Mutational analysis of a nanobody directed at a clostridial GGDEF-domain protein

The target is a putative membrane-bound protein with a GGDEF domain from Clostridia, represented by a sequence that may cover only one domain.

Target sequence: MLRISNIKKIIQEKSDELERVNKELEEANQKLEKLSQTDSLTGIFNRSVFDRTIRAEWDRCKRHHSPLSLIMVDIDIFKAYNDNYGHQAGDDCIRWVAQSLRACVKRSSDIVARYGGDEFAVILPHVNRDTAVQFADQIRKKVLELAIPHPFSPVSPYLTISAGVQTLIPSDELSIEKLIRTADQALYEAKKEHNEVVGI

Starting nanobody (VHH) sequence: QVQLQESGGGLVQAGGSLRLSCAASGSLSSINILGWYRQAPGKQRELVAVITSLGTRYADSVKGRFTISRDNAKNTVYLQMDSLRPEDTAVYYCNAATTGRRGKNYWGQGTQVTVSS

Backbone model:
């Protein structure tokens, strides 16, 4: 015959065990995520690598009084692509664009990462604004030359990307957040026309 | 400005061959993407073959049977179509596109290909 106090004690012990197991699972998941450096869909670097790299290169470029350029890239009219061709076709598209971006990057210091769903980021340390804009335009042209059909786009029969470029010489009066935010602003402007590169 | 005119379409038996030509009025040397599309009755226009600086690409339904090529000296794009099937019946369109800032797209008026069984 079990007393109510014994049942409450068993429930509390199970609750404590569940909390411990959940904490251990969360810690294991965090360790596995930190060990992973690549985006599983595209094979390029993931957002975690981007976050660490932009911070490291900010500090390095600051010490060398050298420009740091950031390119933010978005696939044009991608929701319509997915809605009409399905998510598997959209994943293939993201993969092809990511591989094209990676192929453009030649220096070991240059990083291509998947920033979000259909968004990518390129970090170019020691690269001035004009060179970064030219590089972004080469990426745009290379993606267009993949000639991936996009009949739902109002700007091209082929899939295109837009890119925003910002370049700063890091200093105590500037921040990584400002670099990212202003590159995002440039991307927003590029997306008004699509198939475009804007540098601020 | 580039104007495109297709030719070489017609009626052919299944298993036969046709060669489509697309003559340009302007220079193709400034054109980065050249392609052939087709539109069957009641269907949307679809890519058949494309040639760019990265090479050639074909729709799965025509791979191994069709070949796209360009001759910049003759200002012409070709589509060699072999082992034709009734499902290849469509109006075939030539497309030319630039990769510049406000990239231009040019289309021909189309040429009918009919493949009888």
């Amino acid at each position: 015959m079990l007393r109510i106090s014994n049942i409450k004690k068993i429930i509390q012990e199970k609750s404590d065990e569940l909390e411990r197991v959940n904490k251990e699972l969360e810690e294991a998941n965090q360790k596995l995520e930190k060990l992973s450096q690549t985006d599983s869909l595209t094979g390029i670097f993931n957002r975690s690598v981007f976050d660490r790299t932009i911070r490291a290169e900010w500090d390095r470029c600051k010490r060398h009084h050298s420009p740091l350029s950031l390119i933010m890239v978005d696939i044009d009219i991608f929701k319509a692509y997915n809605d009409n061709y399905g998510h598997q076709a959209g994943d293939d598209c993201i993969r092809w664009v990511a591989q094209s971006l990676r192929a453009c990057v030649k220096r070991s210091s240059d990083i291509v990462a998947r920033y979000g769903g259909d968004e990518f980021a390129v970090i170019l340390p020691h690269v001035n604004r004009d060179t970064a804009v030219q590089f972004a335009d080469q990426i745009r042209k290379k993606v267009l030359e993949l000639a991936i059909p996009h009949p739902f786009s109002p700007v091209s029969p082929y899939l295109t990307i837009s890119a925003g470029v910002q370049t700063l010489i890091p200093s105590d009066e500037l921040s990584i957040e400002k670099l990212i935010r202003t590159a995002d602003q440039a991307l927003y402007e590029a997306k008004k026309e699509h198939n475009e590169v804007v540098g601020i | 400005q580039v104007q495109l005119q297709e030719s070489g379409g017609g009626l052919v038996q299944a298993g036969g061959s046709l060669r489509l030509s697309c003559a340009a009025s302007g220079s193709l040397s400034s054109i980065n993407i050249l392609g052939w599309y087709r539109q069957a009755p009641g269907k949307q226009r679809e890519l058949v073959a494309v040639i760019t600086s990265l090479g050639t690409r074909y729709a799965d339904s025509v791979k191994g049977r069709f070949t796209i090529s360009r001759d910049n000296a003759k200002n012409t794009v070709y589509l060699q179509m072999d082992s034709l099937r009734p499902e290849d019946t469509a109006v075939y369109y030539c497309n030319a596109a630039t990769t510049g800032r406000r990239g231009k797209n040019y289309w021909g008026q189309g040429t009918q290909v009919t493949v009888s069984s």

Residues are numbered sequentially along each chain, so binder positions do not follow an antibody numbering scheme. All structures and binding effects described here are computed estimates that would need to be confirmed by experiment.

The site on the target comprises a helical face from D137 to L146, a loop from A147 to Y158, and a patch around N195, E196 and V197. In the starting design, the binder's CDR2 lies against target E145, L146 and A147, while I33 of CDR1 rests on target L144 and Y158. CDR3 extends from target P157 and Y158 across the helix to the acidic E193 and E196. The binder's framework also takes part, with Y37, L47 and W107 meeting target Y158, P149 and P157, respectively. Each candidate is compared with its parent, the best design at that point.

1. The starting design receives L to M at position 54 and G to Q at position 103, and the predicted call is far better. In CDR2, M54 lies against target E145 and L146 as the leucine does. In CDR3, Q103 forms a hydrogen bond to target S156, where glycine has no lasting contact. Binder N95 also settles against target Y158, and the backbone of binder G100 bonds to target R140 and N195. The longer polar reach of glutamine plausibly helps, but neither mutation can be credited separately. This candidate becomes the parent.

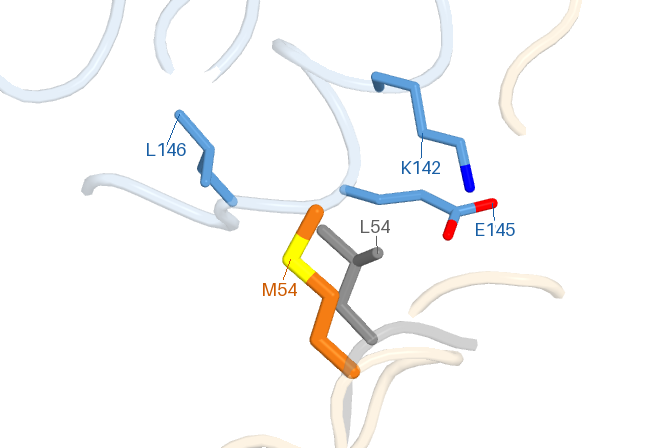
L to M at position 54 beside target K142, E145 and L146, with the old side chain in gray, the new one in orange and the target residues in blue. Dashes in these pictures mark polar contacts in a single prediction; the discussion ignores those that don't recur across predictions.

2. With S to Q at position 53 and R to K at position 101, predicted binding weakens. The hydrogen bond from binder S53 to target E145 disappears. K101 retains the arginine's salt bridge to target E196 and its backbone bond to N195, but loses the bridge to D137, perhaps because a single amino group spans less than a guanidinium. Binder N95 also stops packing against target Y158. Either mutation could be responsible, and neither is kept.

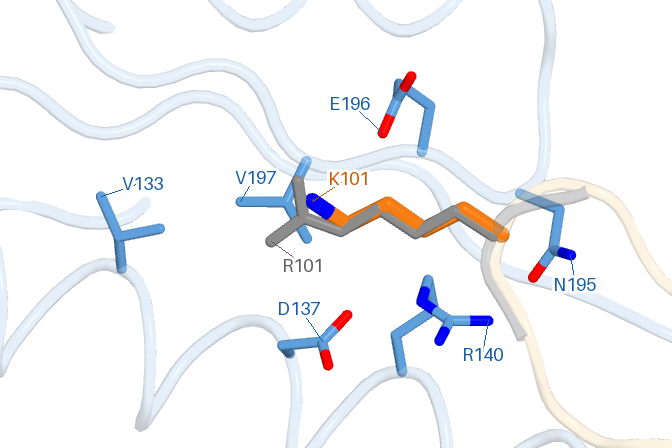
R to K at position 101, with target D137, R140, N195 and E196 among the surrounding residues.

3. Against the parent, N to S at position 105 is predicted to leave the nanobody a poorer binder. Both residues rest on target P157 from CDR3, while binder N95 again loses its packing against target Y158. The shorter serine may support this part of the interface less well, although its own contact shows no clear difference. N105 stays.

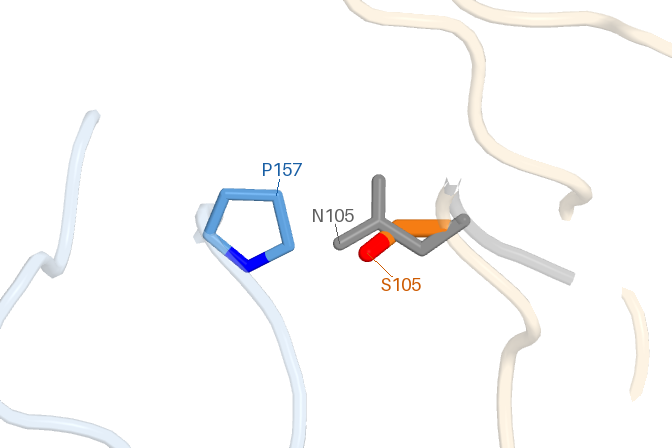
N to S at position 105, next to target P157.

4. Once V to W at position 50 is in the sequence, affinity is expected to be much lower. The parent's valine, in CDR2, sits against target A147, whereas the mutant cannot be placed reliably on the target. A likely inference is that the indole ring is too large for the space that valine occupies. The mutation is discarded.

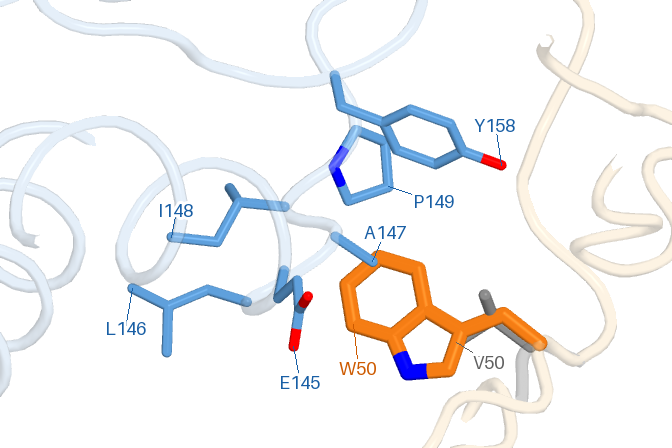
V to W at position 50, laid onto the parent's pose among target E145 to P149 and Y158.

5. The mutation R to Y at position 101 is predicted to be affinity-reducing. Tyrosine lies against target R140 and E196 and preserves the backbone bond to N195, but a neutral ring cannot reproduce the salt bridges to D137 and E196. The packing of binder N95 on target Y158 is lost as well. Pairing with these acids appears to be worth the cost of holding arginine near the similarly charged target R140, and the parent stands.

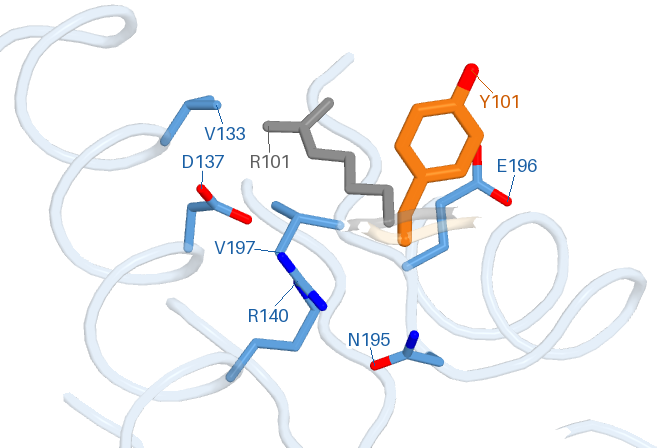
R to Y at position 101, near target D137, R140, N195 and E196.

6. For R to P at position 102, the predicted call is better. This CDR3 arginine forms a salt bridge with target E193 in the starting design, but only grazes E193 and E196 in the parent, and proline makes no persistent contact. The neighboring binder R101 now lies against target R140 and bonds to the backbone of V197. Meanwhile, the backbone bonds from binder G100 to target R140 and N195, and from binder R101 to N195, are lost. Proline restricts the backbone and may favor a loop shape that seats R101 well. This candidate becomes the parent.

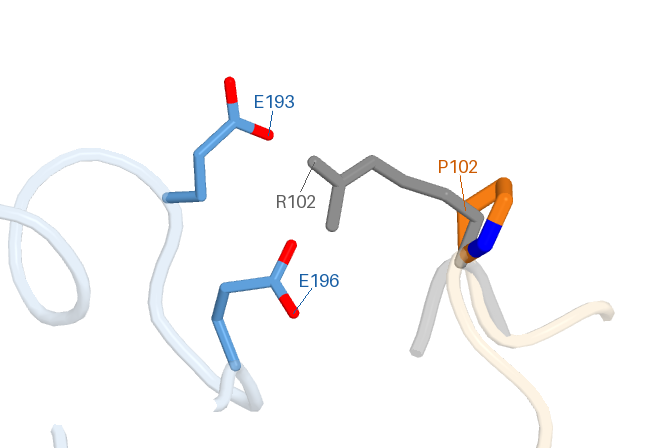
R to P at position 102, shown with target E193 and E196.

7. With M to S at position 54 and T to A at position 99, modelled binding weakens. The parent's M54 covers target K142, E145 and L146, none of which the small, polar serine steadily reaches. In CDR3, A99 keeps the backbone bond to target R140 and the contact with K141, but gives up L144 and E145. New contacts from binder N32 to target E145 and from binder I33 to target A147 do not compensate. Reduced coverage of the helix is a plausible cause, though its division between the mutations is unknown. Both are dropped.

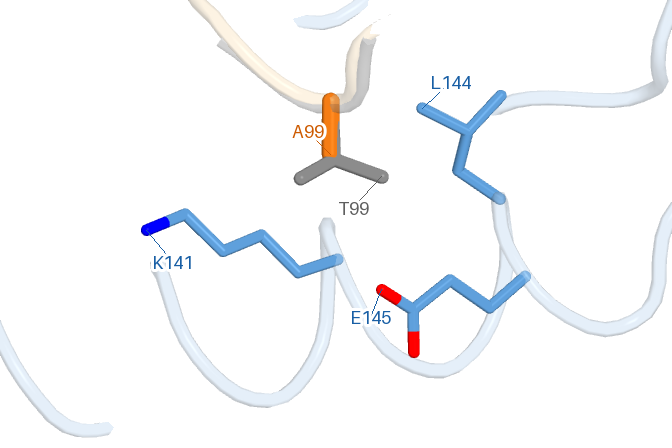
T to A at position 99, facing target K141, L144 and E145.

8. Against the parent, S to T at position 53 together with N to Y at position 105 is predicted to give a poorer binder. T53 preserves the serine's hydrogen bonding to target E145 and adds packing there, while Y105 rests on target P157 as asparagine does. The evident loss is the bond from binder T52 to the backbone of target E145. The added methyl group could disturb its CDR2 neighbor, but an effect of the tyrosine cannot be excluded. The parent is retained.

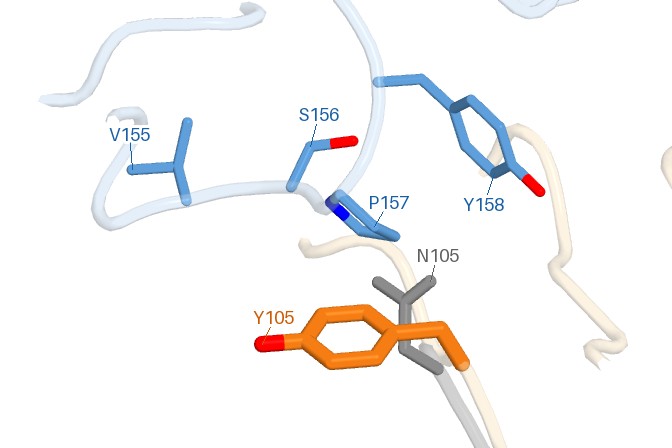
N to Y at position 105, alongside target V155, S156, P157 and Y158.

9. Once R to D at position 101 is introduced, computed affinity is much lower. The arginine bridges target D137 and E196, lies against R140 and bonds to the backbone of V197, whereas the aspartate variant yields no dependable binding mode. A short, negative side chain would presumably be repelled by the acids that arginine attracts, and the nearby target R140 does not appear to offset this. R101 remains.

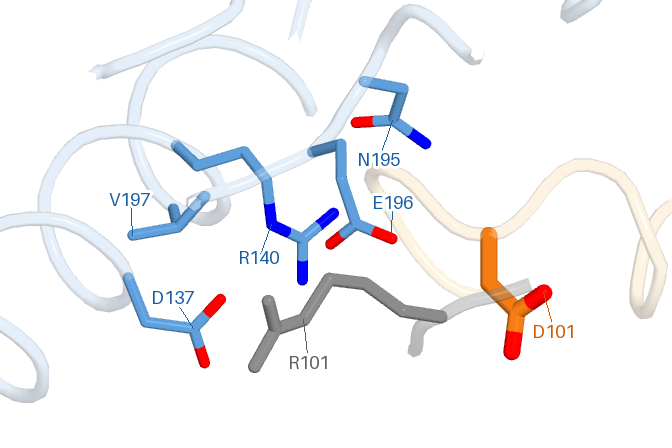
R to D at position 101, laid onto the parent's pose near target D137, R140, N195, E196 and V197.

10. The combination of T to N at position 52 and N to W at position 105 is predicted to be strongly affinity-reducing. N52 keeps the bond to the backbone of target E145 but lacks the threonine's packing, while W105 spreads beyond target P157 to V155 and S156. In the framework, binder Y37 gains contact with target P149, and binder Q44 with target Y85. In CDR2, however, M54 leaves target E145 and L146, and R57 loses its bond to the backbone of target A147. This pattern suggests a shift of the nanobody at the expense of CDR2, attributable to either mutation or both. Neither is carried forward.

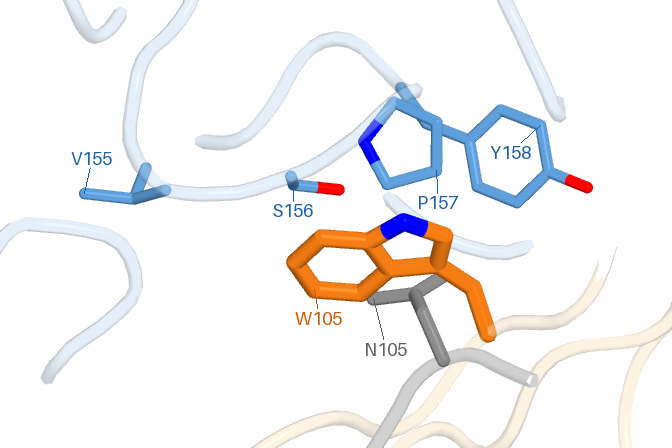
N to W at position 105, beside target V155 to Y158.

11. For T to D at position 99, the predicted call is no appreciable difference. Aspartate keeps the backbone bond to target R140 and the contact with K141, but loses the packing on L144 and E145 and brings its negative charge close to E145. The contacts do not explain why this is tolerated, although the positive target K141 may offset the repulsion. The parent keeps T99.

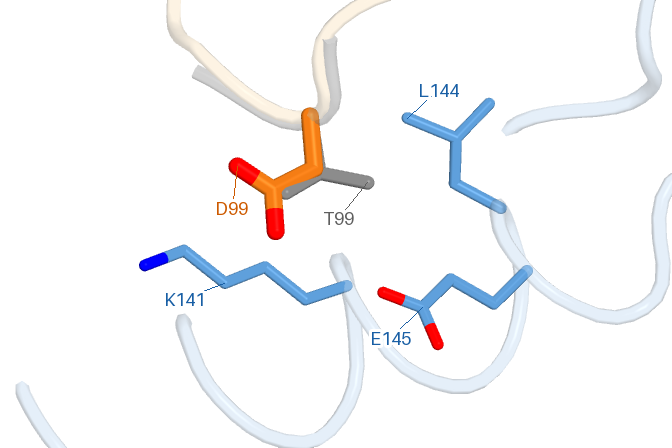
T to D at position 99, with target K141, L144 and E145.

12. With S to G at position 53, predicted binding holds roughly steady. Serine bonds to target E145 through both its side chain and its backbone, whereas glycine only brushes that residue. These bonds therefore seem to offer little net benefit, as often happens when water can satisfy the same groups. The parent is unchanged.

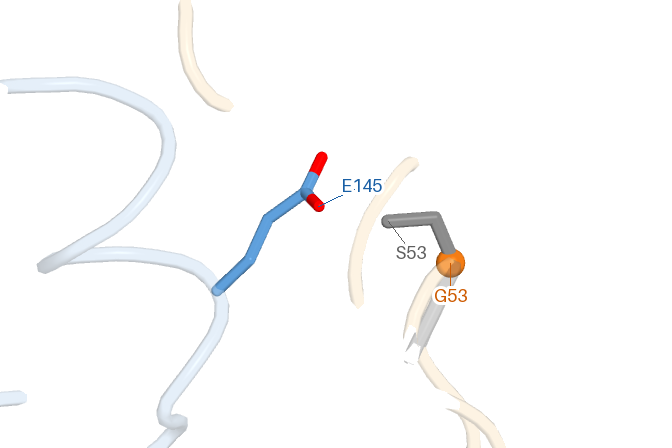
S to G at position 53, next to target E145.

13. Against the parent, N to Y at position 95 together with G to R at position 100 is predicted to leave a far poorer binder. In the parent's CDR3, N95 forms a hydrogen bond to target Y158, and G100 lightly touches target R140 and N195. No reliable complex emerges for the mutant. Crowding at Y158 and charge repulsion at R140 are both possible, and this candidate cannot distinguish them. It is set aside.

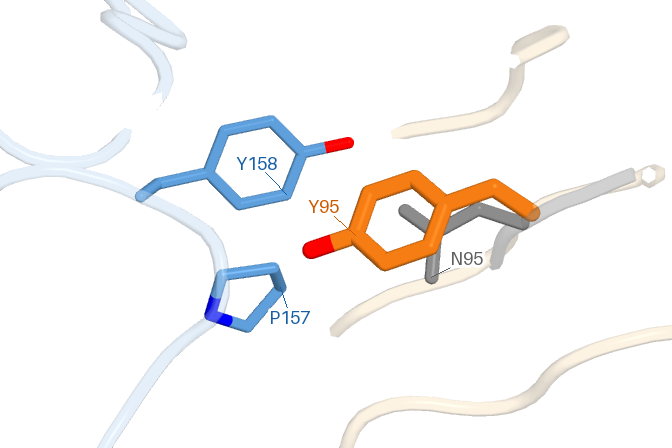
N to Y at position 95, laid onto the parent's pose beside target P157 and Y158.

14. Once N to Y at position 95 is made alone, affinity is expected to be much lower. The new ring lies against target Y158 but does not replace the hydrogen bond. Binder Y37, L47 and W107 lose their packing on target Y158, P149 and P157, respectively, and only a contact from binder R57 to target I148 is gained. The bulkier residue appears to hold the target loop away from the framework. This mutation thus suffices for a large predicted loss and is rejected, while the separate effect of R100 remains unknown.

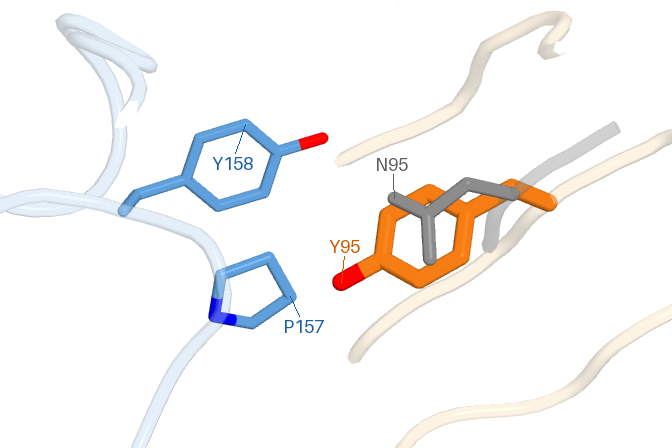
N to Y at position 95, shown with target P157 and Y158.

15. The mutation V to P at position 50 is predicted to be about affinity-neutral. Proline sits on target A147 as valine does, and the only contact lost is that of binder T99 with target E145. Both side chains are compact and nonpolar, which probably lets them fill the same space. V50 is retained.

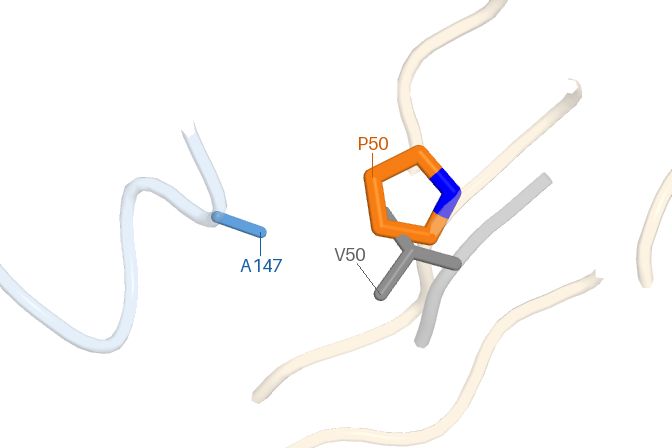
V to P at position 50, against target A147.

16. For G to S at position 100, the predicted call is better. Serine, like glycine, makes only glancing contact with target R140 and N195, and binder Q103 loses a contact with target L144. The contacts therefore do not account for the gain. One possibility is that replacing glycine reduces the flexibility of CDR3. This candidate becomes the parent.

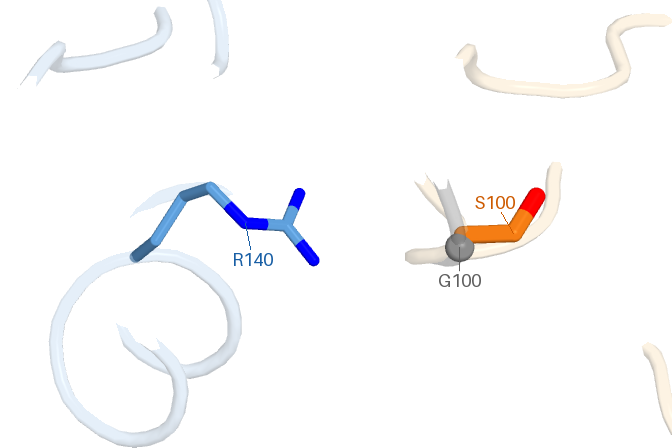
G to S at position 100, near target R140.

17. With V to L at position 50, predicted binding weakens sharply. Leucine still meets target A147, and binder I33 and Q103 gain contacts with target E145 and L144, respectively, so no lost contact explains the result. Read alongside tryptophan and proline at this position, it suggests a tight limit on size that even one additional carbon exceeds. The mutation is discarded.

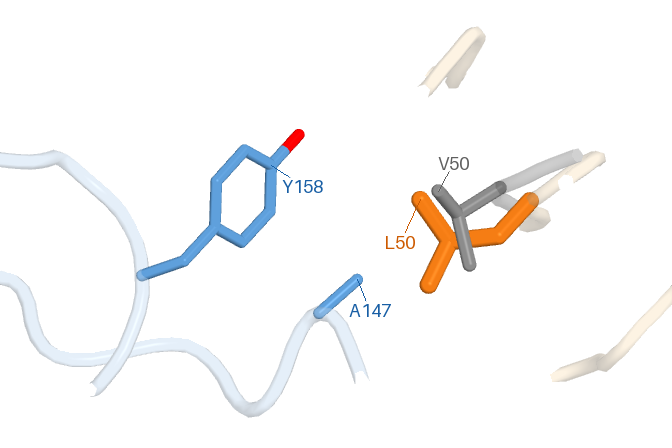
V to L at position 50, with target A147 and Y158.

The best design overall is candidate 16, which is predicted to bind far better than the starting nanobody and has a confidently modelled interface. It carries L to M at position 54, G to S at position 100, R to P at position 102 and G to Q at position 103.

Final nanobody sequence: QVQLQESGGGLVQAGGSLRLSCAASGSLSSINILGWYRQAPGKQRELVAVITSMGTRYADSVKGRFTISRDNAKNTVYLQMDSLRPEDTAVYYCNAATTSRPQKNYWGQGTQVTVSS

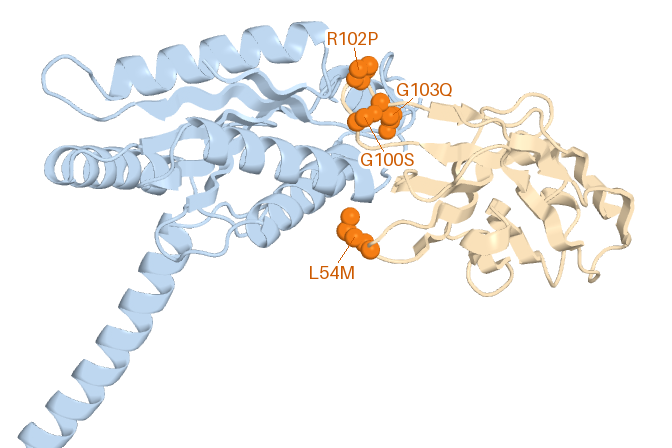
The whole final complex, with the target in pale blue, the binder in pale orange and the side chains that differ from the start as orange spheres.

At the target loop, the predictions favor a close fit. Binder position 50 suits a compact, nonpolar valine or proline against target A147, and position 95 suits a small, polar asparagine that bonds to target Y158 while leaving room for framework Y37, L47 and W107. Beside target P157, binder N105 is preferred to serine, and aromatic replacements fare poorly, although they appear only alongside other mutations.

Along the target helix, the favored design keeps binder T52 and R57 bonded to the target backbone from E145 to A147. It also places binder M54 over target E145 and L146 and binder Q103 at target S156 in the loop, two choices supported only as a pair. Binder positions 53 and 99 are more permissive, accepting glycine and aspartate, respectively.

At target D137 and E196, the predictions favor a long, positive arginine at binder position 101, flanked by S100 and P102, which may act by shaping CDR3. They argue against an acidic or aromatic replacement for that arginine, and against added bulk at binder positions 50 and 95.